The target was a TlpA family protein disulfide reductase from a Chitinophagaceae bacterium.

Target sequence: MGNPVSLADFKGKYVLLDFWASWCVPCRAENPNIVKAFRTYKDKGFTVLGVALERPDDKQLWMDAIHKDQLTWTQVSDFKFWNNDVAKLYGIAAVPQNFLIDPNGKIIEKNIKGEELEKMLTELFVN

Starting nanobody, numbered sequentially along the chain: DVQLVESGGGLVQPGGSLRLSCAASESLSKYIFMAWYRQGPGEQRELVAVIILVGAAAYADSVKGRFTISRDNAKNMVYLLMSNLRPEDTAVYYCNRVGGSPWGQGTQVTVSS

The predicted pose of the binder on its target:
Amino acid sequence: MGNPVSLADFKGKYVLLDFWASWCVPCRAENPNIVKAFRTYKDKGFTVLGVALERPDDKQLWMDAIHKDQLTWTQVSDFKFWNNDVAKLYGIAAVPQNFLIDPNGKIIEKNIKGEELEKMLTELFVN
Amino acid sequence: DVQLVESGGGLVQPGGSLRLSCAASESLSKYIFMAWYRQGPGEQRELVAVIILVGAAAYADSVKGRFTISRDNAKNMVYLLMSNLRPEDTAVYYCNRVGGSPWGQGTQVTVSS
């Protein structure tokens, strides 16, 4: 809700919809892999959308984690923790979880991490 | 402030269908998440469908398989196609961006035999 976001920033791109949280140790451990992927492919039609399951009082912790982990892509949170409206409808019962969305808006992969993420993106962007 | 005008509600028989429309006063292309909510008599407003970008939608269990959300960013419209309607779907339906305010007037859907 903070900074303006435009659908044009996502149009025609593969989008990793990444459910995470500043308090989530495995999420923090995966973040460097996502950063590497973003930096490698952001100019080739890849981006990330972070949805953070933060507690109402955790805004500063969330911002600190974004800065420390170098998460320079679009980040949103409603600060409703596990009552996050988006997370509930996407069936998120644990973090991290993610969905890879193709340029037509279709979910084509779920919960890809680490080496699997690198392999998938190589196949999509490097013949 | 975005203005939201919901329409398309009405009285239908169980098993019927309706298509709700939501017209926005400004470009929807700046809202990653658009959603439909509903509020039954004496109940809290609940999220029933959300759509990200142009296709990755998700639904509450109570409507999954029966409702379809879509958006047309060129026309600044969000839609909810409702099929196989049940009496428990009776509510005022609202669209909004997720986490957004203010709310529109909503559109009443009444499902009764």

All structures and outcomes here were computed, not measured, with the effect of each change judged from a model's prediction of the interface.

The first trial, A56→V in the nanobody's CDR2, was predicted to impair binding severely. The alanine had rested against target I101, while its backbone hydrogen-bonded to target Y90 and G105. With valine, the model could not place the nanobody reliably. A side chain that branches so close to the backbone may have disturbed those bonds. The starting design remained the parent sequence, the best so far and the basis for the next trial.

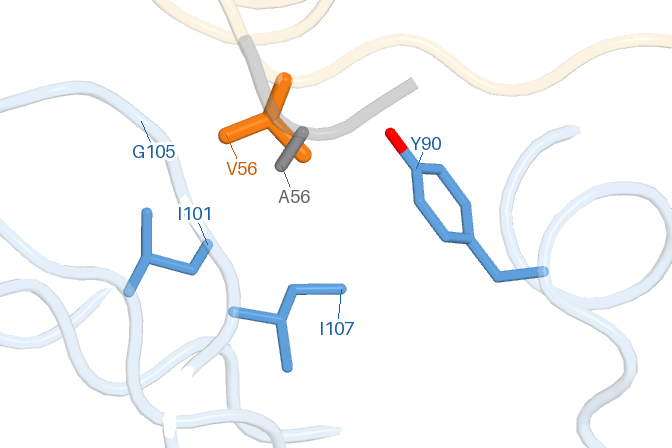
A56→V near target Y90, I101, G105 and I107, with the old side chain in gray, the new one in orange and target residues in blue. Only one of the repeated predictions is pictured each time, with dashes for its possible hydrogen bonds; the text goes by what most predictions agree on, which may be fewer bonds.

In trial 2, V50→L in CDR2 ranked lower than the parent sequence. The valine had lain against L89 and Y90 on a target helix, and the leucine variant had no dependable docking position. Its longer side chain perhaps fitted poorly in this arrangement of the complex, so valine stayed.

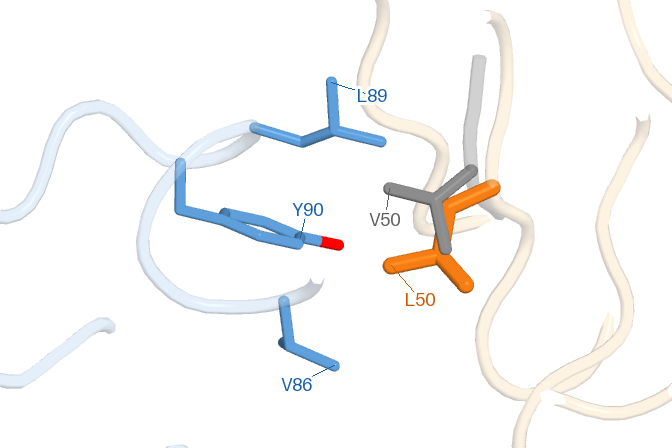
V50→L beside target V86, L89 and Y90.

Trial 3 made F33→K in CDR1, leaving the nanobody far less likely to bind, by the model. The phenylalanine had nestled among target L49, V51 and V86. Lysine gave no trustworthy complex, probably because these hydrophobic side chains offered nothing to compensate for burying a charge. The change was discarded.

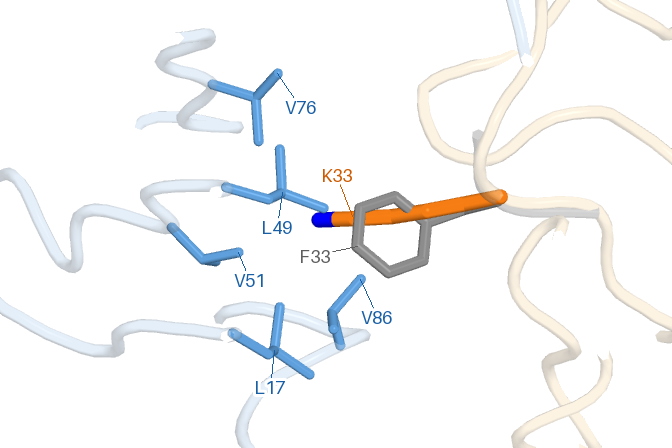
F33→K, laid onto the earlier design's pose, with target L17, L49, V51, V76 and V86.

Trial 4 paired A56→S in CDR2 with S101→G in CDR3 and ranked about level with the parent sequence. Serine still touched target I101 and hydrogen-bonded to target Y90, though the backbone bond to target G105 was gone. Nanobody position 101 had no lasting contact in either form. A small polar residue seemed acceptable at 56, but neither change was kept.

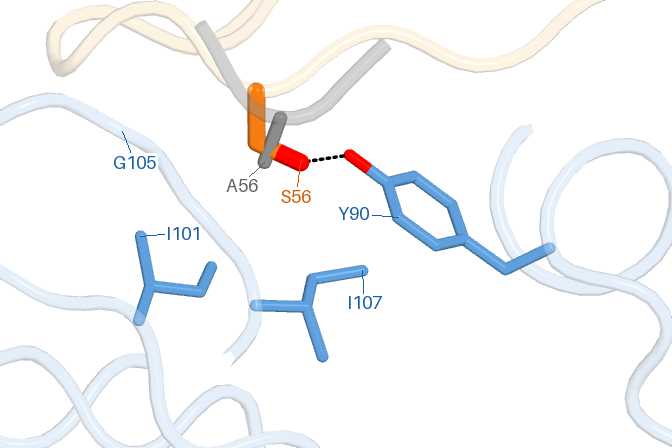
A56→S with target Y90, I101, G105 and I107.

G55→K, the CDR2 change in trial 5, was predicted to diminish binding sharply. The glycine had only grazed target G105, yet with lysine the placement of the nanobody became uncertain. A long, charged side chain may have been hard to accommodate beside that target loop. The parent sequence stood.

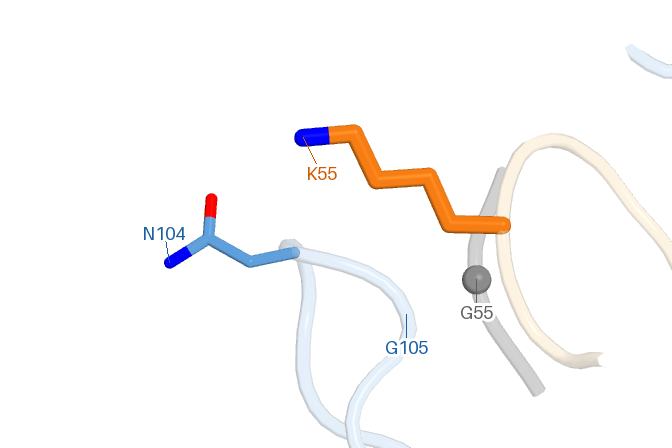
G55→K next to target N104 and G105.

Trial 6 tested G99→K in CDR3, and predicted binding was essentially unchanged. Neither glycine nor lysine held a steady contact with the target, which suggested that the new charge simply faced solvent. Glycine was retained.

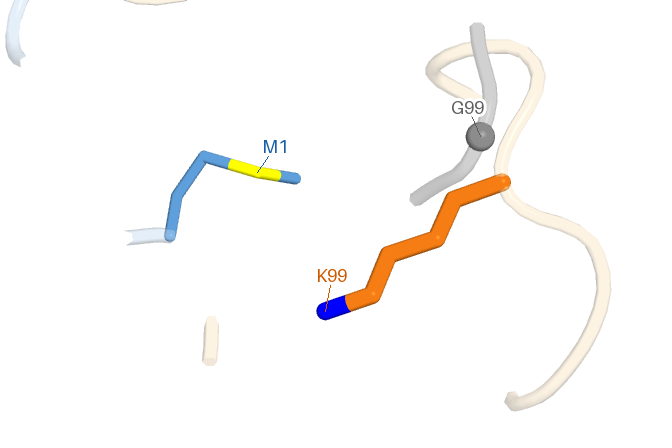
G99→K shown with target M1.

In trial 7, K30→N in CDR1 ranked far lower. The lysine had merely brushed target V5 and S6, and the model found no convincing arrangement for the asparagine variant. Such light contacts did not explain so large a drop, and the change was set aside.

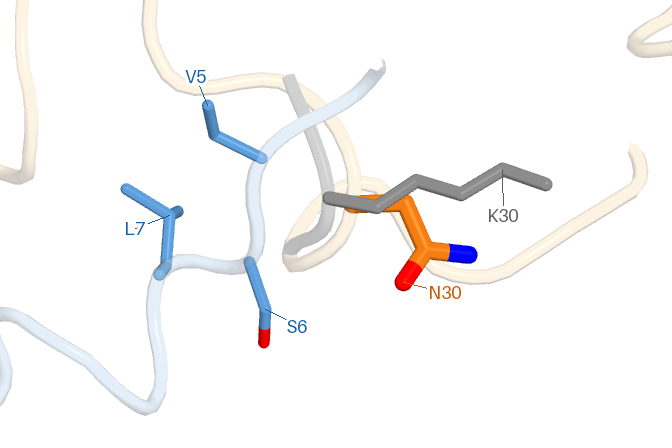
K30→N near target V5, S6 and L7.

Trial 8 combined A57→Y and A58→H in CDR2, a pair predicted to impair binding greatly. Nanobody A57 had skimmed target Y90, while A58 had sat snugly against target L89 and Y90. The variant could not be docked with confidence. Replacing adjacent alanines with rings may have crowded the target helix, although neither change could be blamed individually. Both were dropped.

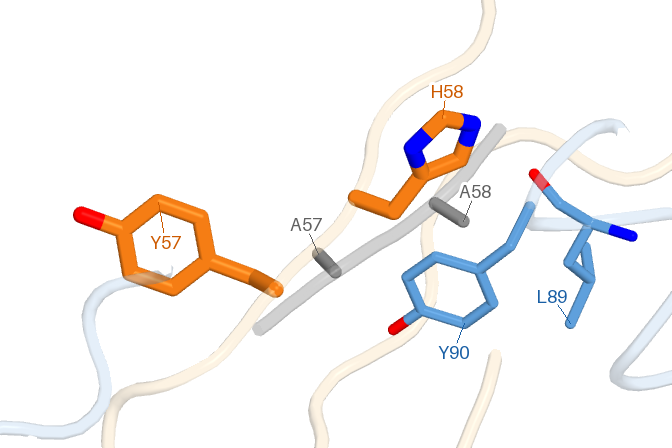
A57→Y and A58→H beside target L89 and Y90.

Trial 9 introduced I32→Q in CDR1 and G55→T in CDR2, which together were predicted to boost binding. The isoleucine had contacted target V5, F10 and L49. Glutamine kept L49 and reached target T74, to which its amide could offer the hydrogen bond seen in the model. Threonine, where glycine had hardly made contact, hydrogen-bonded to the backbone of target P103 and G105. Its short, hydroxyl-bearing side chain plausibly suited that loop better than lysine had.

The nanobody also shifted on the target. Its F33 left target V86 and gained L17, T74 and V76, its L53 lost target F10, and its A56 lost the backbone bond to target Y90. This trial could not divide the credit between the changes, and both entered the new parent sequence.

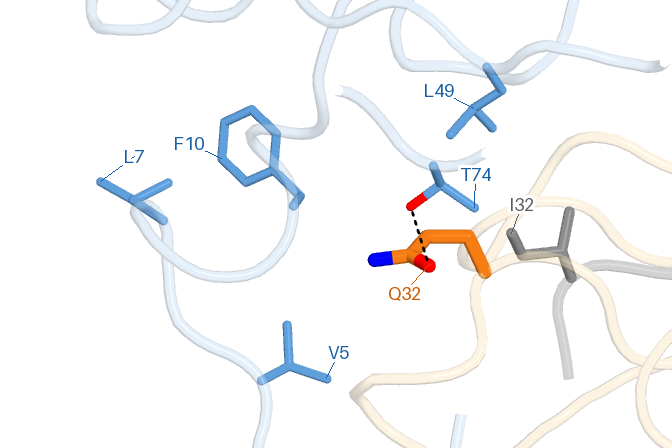
I32→Q with target V5, L7, F10, L49 and T74.

With G99→D in trial 10, the nanobody was more likely to bind, by the model. Glycine at this CDR3 position now lay just within reach of target S77, whereas aspartate settled against target V76. No salt bridge appeared, so the gain may have come from added contact or a steadier loop. Lysine had made no difference here, though before the nanobody shifted. D99 was carried forward.

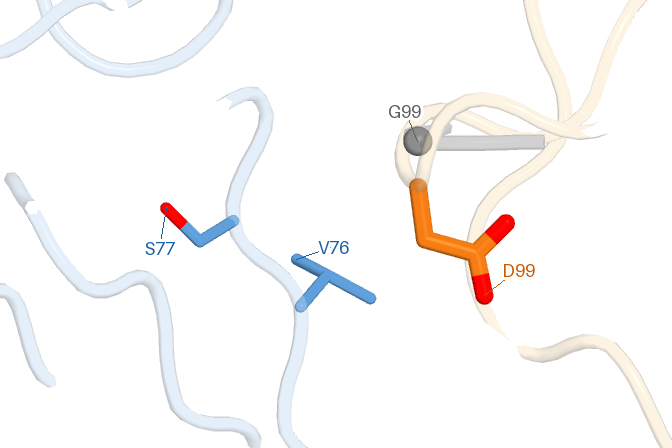
G99→D near target V76 and S77.

Trial 11 applied Q32→I, restoring the original CDR1 residue, and ranked far below the parent sequence. Isoleucine gave up the hydrogen bond to target T74 and returned to target V5 and F10, still touching L49. The complex shifted again: nanobody S29 regained its starting backbone bond to target L7, and nanobody Y37 bonded to target D85. Nanobody F33 recovered target V86 but lost L17 and V51.

Because T55 and D99 were still present, this trial isolated the value of glutamine in that setting. It probably helped to hold the nanobody in the more favorable orientation, and it stayed.

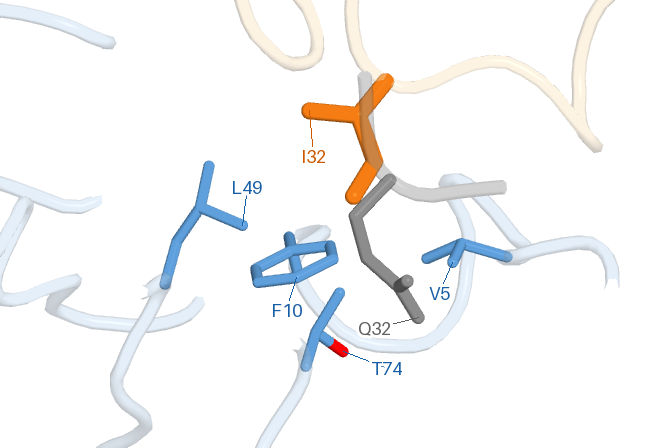
Q32→I with target V5, F10, L49 and T74.

S29→F in CDR1, tested in trial 12, was predicted to cause a steep loss of binding. The serine had only a glancing contact with target V5, and phenylalanine left the model without a reliable complex. The large ring may have clashed with the target's N-terminal segment or reshaped CDR1. It was not adopted.

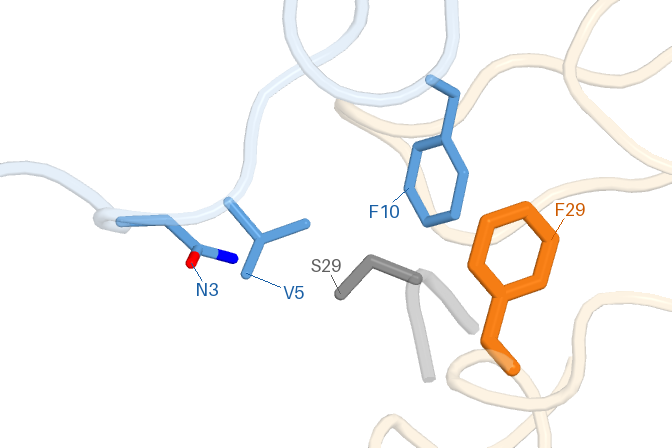
S29→F, laid onto the earlier design's pose, with target N3, V5 and F10.

Trial 13 made A56→H, which was predicted to improve binding. By now the alanine's contact was limited to target I101. Histidine lay against target Y90, I101, G105 and I107, and hydrogen-bonded to Y90 and the backbone of G105, while nanobody I52 lost its contact with Y90. A flat ring with polar nitrogens could both fill this site and satisfy its polar groups. Valine could not offer such side-chain bonds and serine offered little bulk, though both had been tried before the shift. H56 joined the parent sequence.

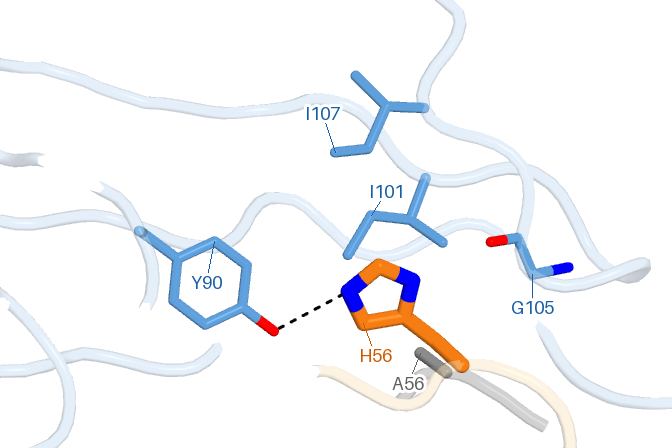
A56→H among target Y90, I101, G105 and I107.

In trial 14, V50→I and A58→W in CDR2 made binding much less likely, by the model. The valine had touched target L89, and the alanine both L89 and Y90. Together, the replacements yielded no credible docking. As in trial 8, a ring at 58 accompanied a large drop, hinting at limited room, but the isoleucine might also have contributed. Neither was retained.

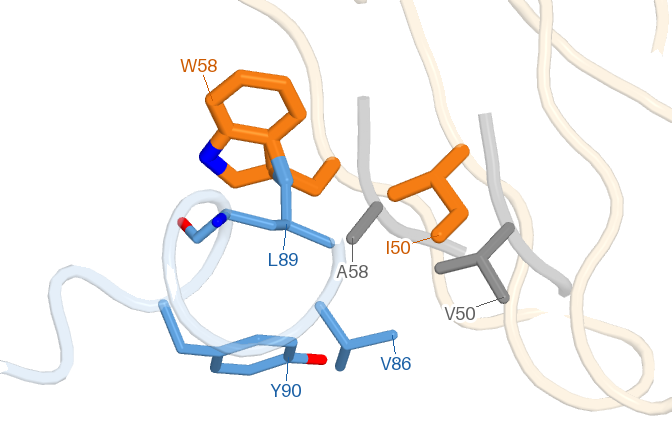
V50→I and A58→W beside target V86, L89 and Y90.

Trial 15 returned to V50→L, which ranked higher than the parent sequence. Valine reached only target L89, while leucine spanned L89 and Y90. The same change had ranked lower in trial 2, when valine already touched both. The intervening changes and the shifted orientation had presumably opened space that a longer hydrophobic side chain could fill, so a change's value depended on its surroundings. L50 was kept.

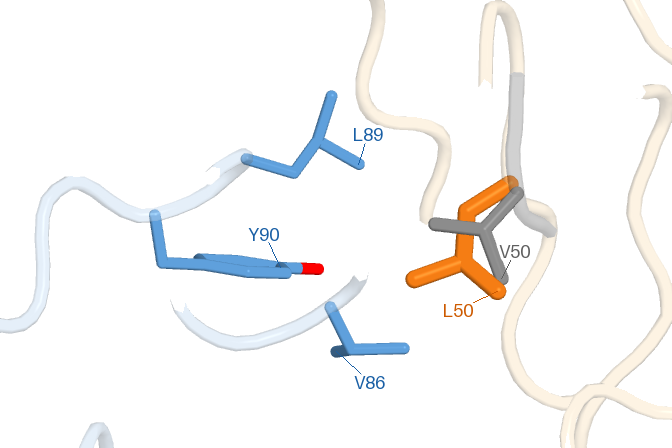
V50→L against target V86, L89 and Y90.

Y59→S, at the end of CDR2, left predicted binding about the same in trial 16. Tyrosine and serine each made only marginal contact with target L89, so the ring apparently added little to the interface. The parent sequence kept its tyrosine.

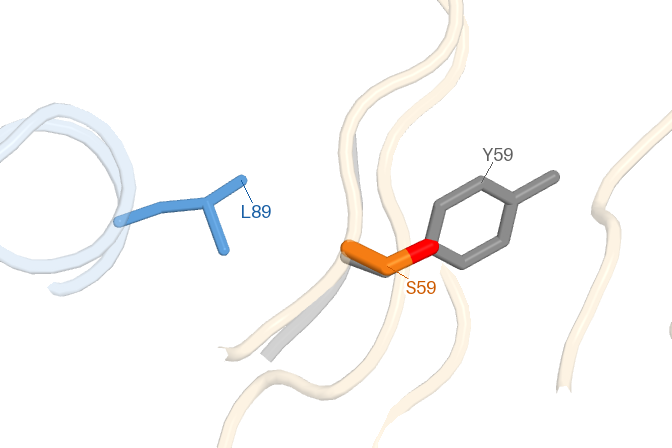
Y59→S near target L89.

Trial 17 tried I52→Y in CDR2 and was predicted to diminish binding drastically. Isoleucine had pressed against L17 on a target strand, but tyrosine made no stable contact. The nanobody moved, separating its Q32 from target L49 and its F33 from target L17, and breaking the bond from its T55 to target G105. The bulkier ring likely did not fit and displaced its neighbors. Isoleucine remained.

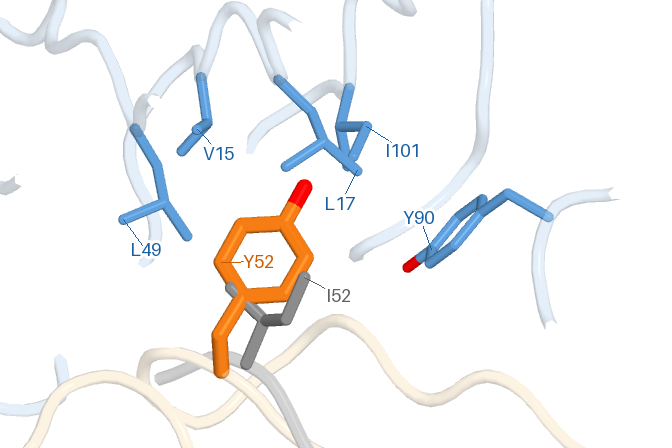
I52→Y with target V15, L17, L49, Y90 and I101.

In trial 18, F33→M in CDR1 ranked roughly even with the parent sequence. Phenylalanine had covered target L17, L49, V51, T74 and V76. Methionine contacted target L49 and V86, and nanobody I52 also gained L49. Set beside the earlier lysine result, this suggested that hydrophobic character mattered more here than an aromatic ring. The change was not taken up.

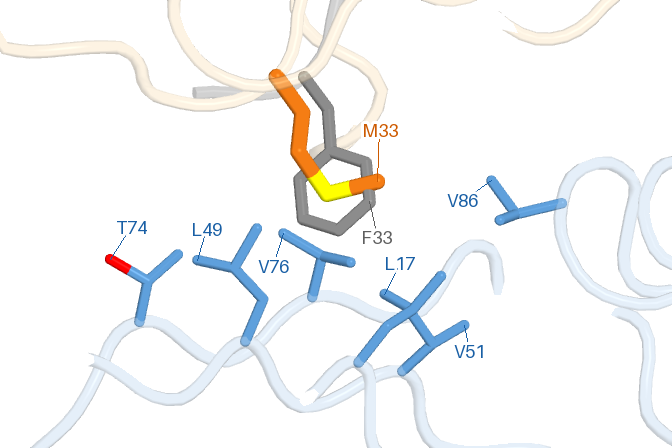
F33→M among target L17, L49, V51, T74, V76 and V86.

The best design overall came from trial 15 and carried I32→Q, V50→L, G55→T, A56→H and G99→D. It ranked far higher than the starting nanobody, and its interface was predicted with confidence.

Final sequence: DVQLVESGGGLVQPGGSLRLSCAASESLSKYQFMAWYRQGPGEQRELVALIILVTHAAYADSVKGRFTISRDNAKNMVYLLMSNLRPEDTAVYYCNRVDGSPWGQGTQVTVSS

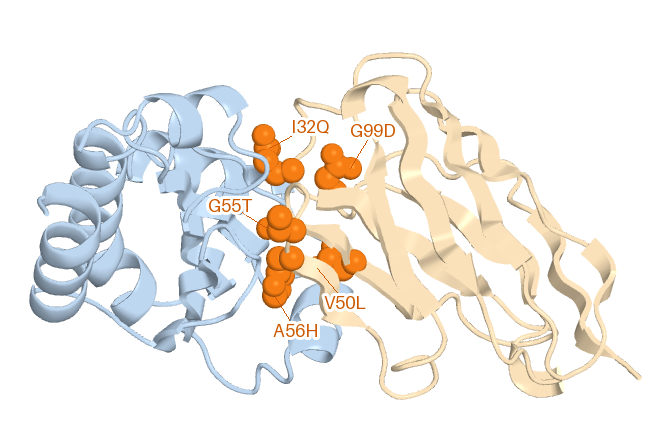
The whole final complex, with the target in pale blue, the nanobody in pale orange and the side chains that differ from the start as orange spheres.

Overall, the predictions favored a closely fitted hydrophobic center with hydrogen bonds around it. The target's strand residues L17, L49 and V51 were best met by phenylalanine or methionine at nanobody position 33, with isoleucine at 52 against L17 and leucine at 53 against nearby K13 and V15. The target helix bearing D85, V86, L89 and Y90 was covered by nanobody Y37, L47, L50, A58 and V98, although of these only 50 and 58 were varied. Leucine at 50 was preferred only in the later, shifted complex.

Around that center, the model favored glutamine at nanobody position 32 to bond with target T74, histidine at 56 to bridge target Y90 and G105, and aspartate at 99 against target V76. Threonine at 55 bonded to the backbone of target P103 and G105, but its benefit was never tested alone.

The predictions argued against lysine at nanobody positions 33 and 55, aromatic rings at 29 and 52, valine at 56, asparagine at 30 and a return to isoleucine at 32. Rings at 58 also looked unfavorable, though they were tried only alongside other changes.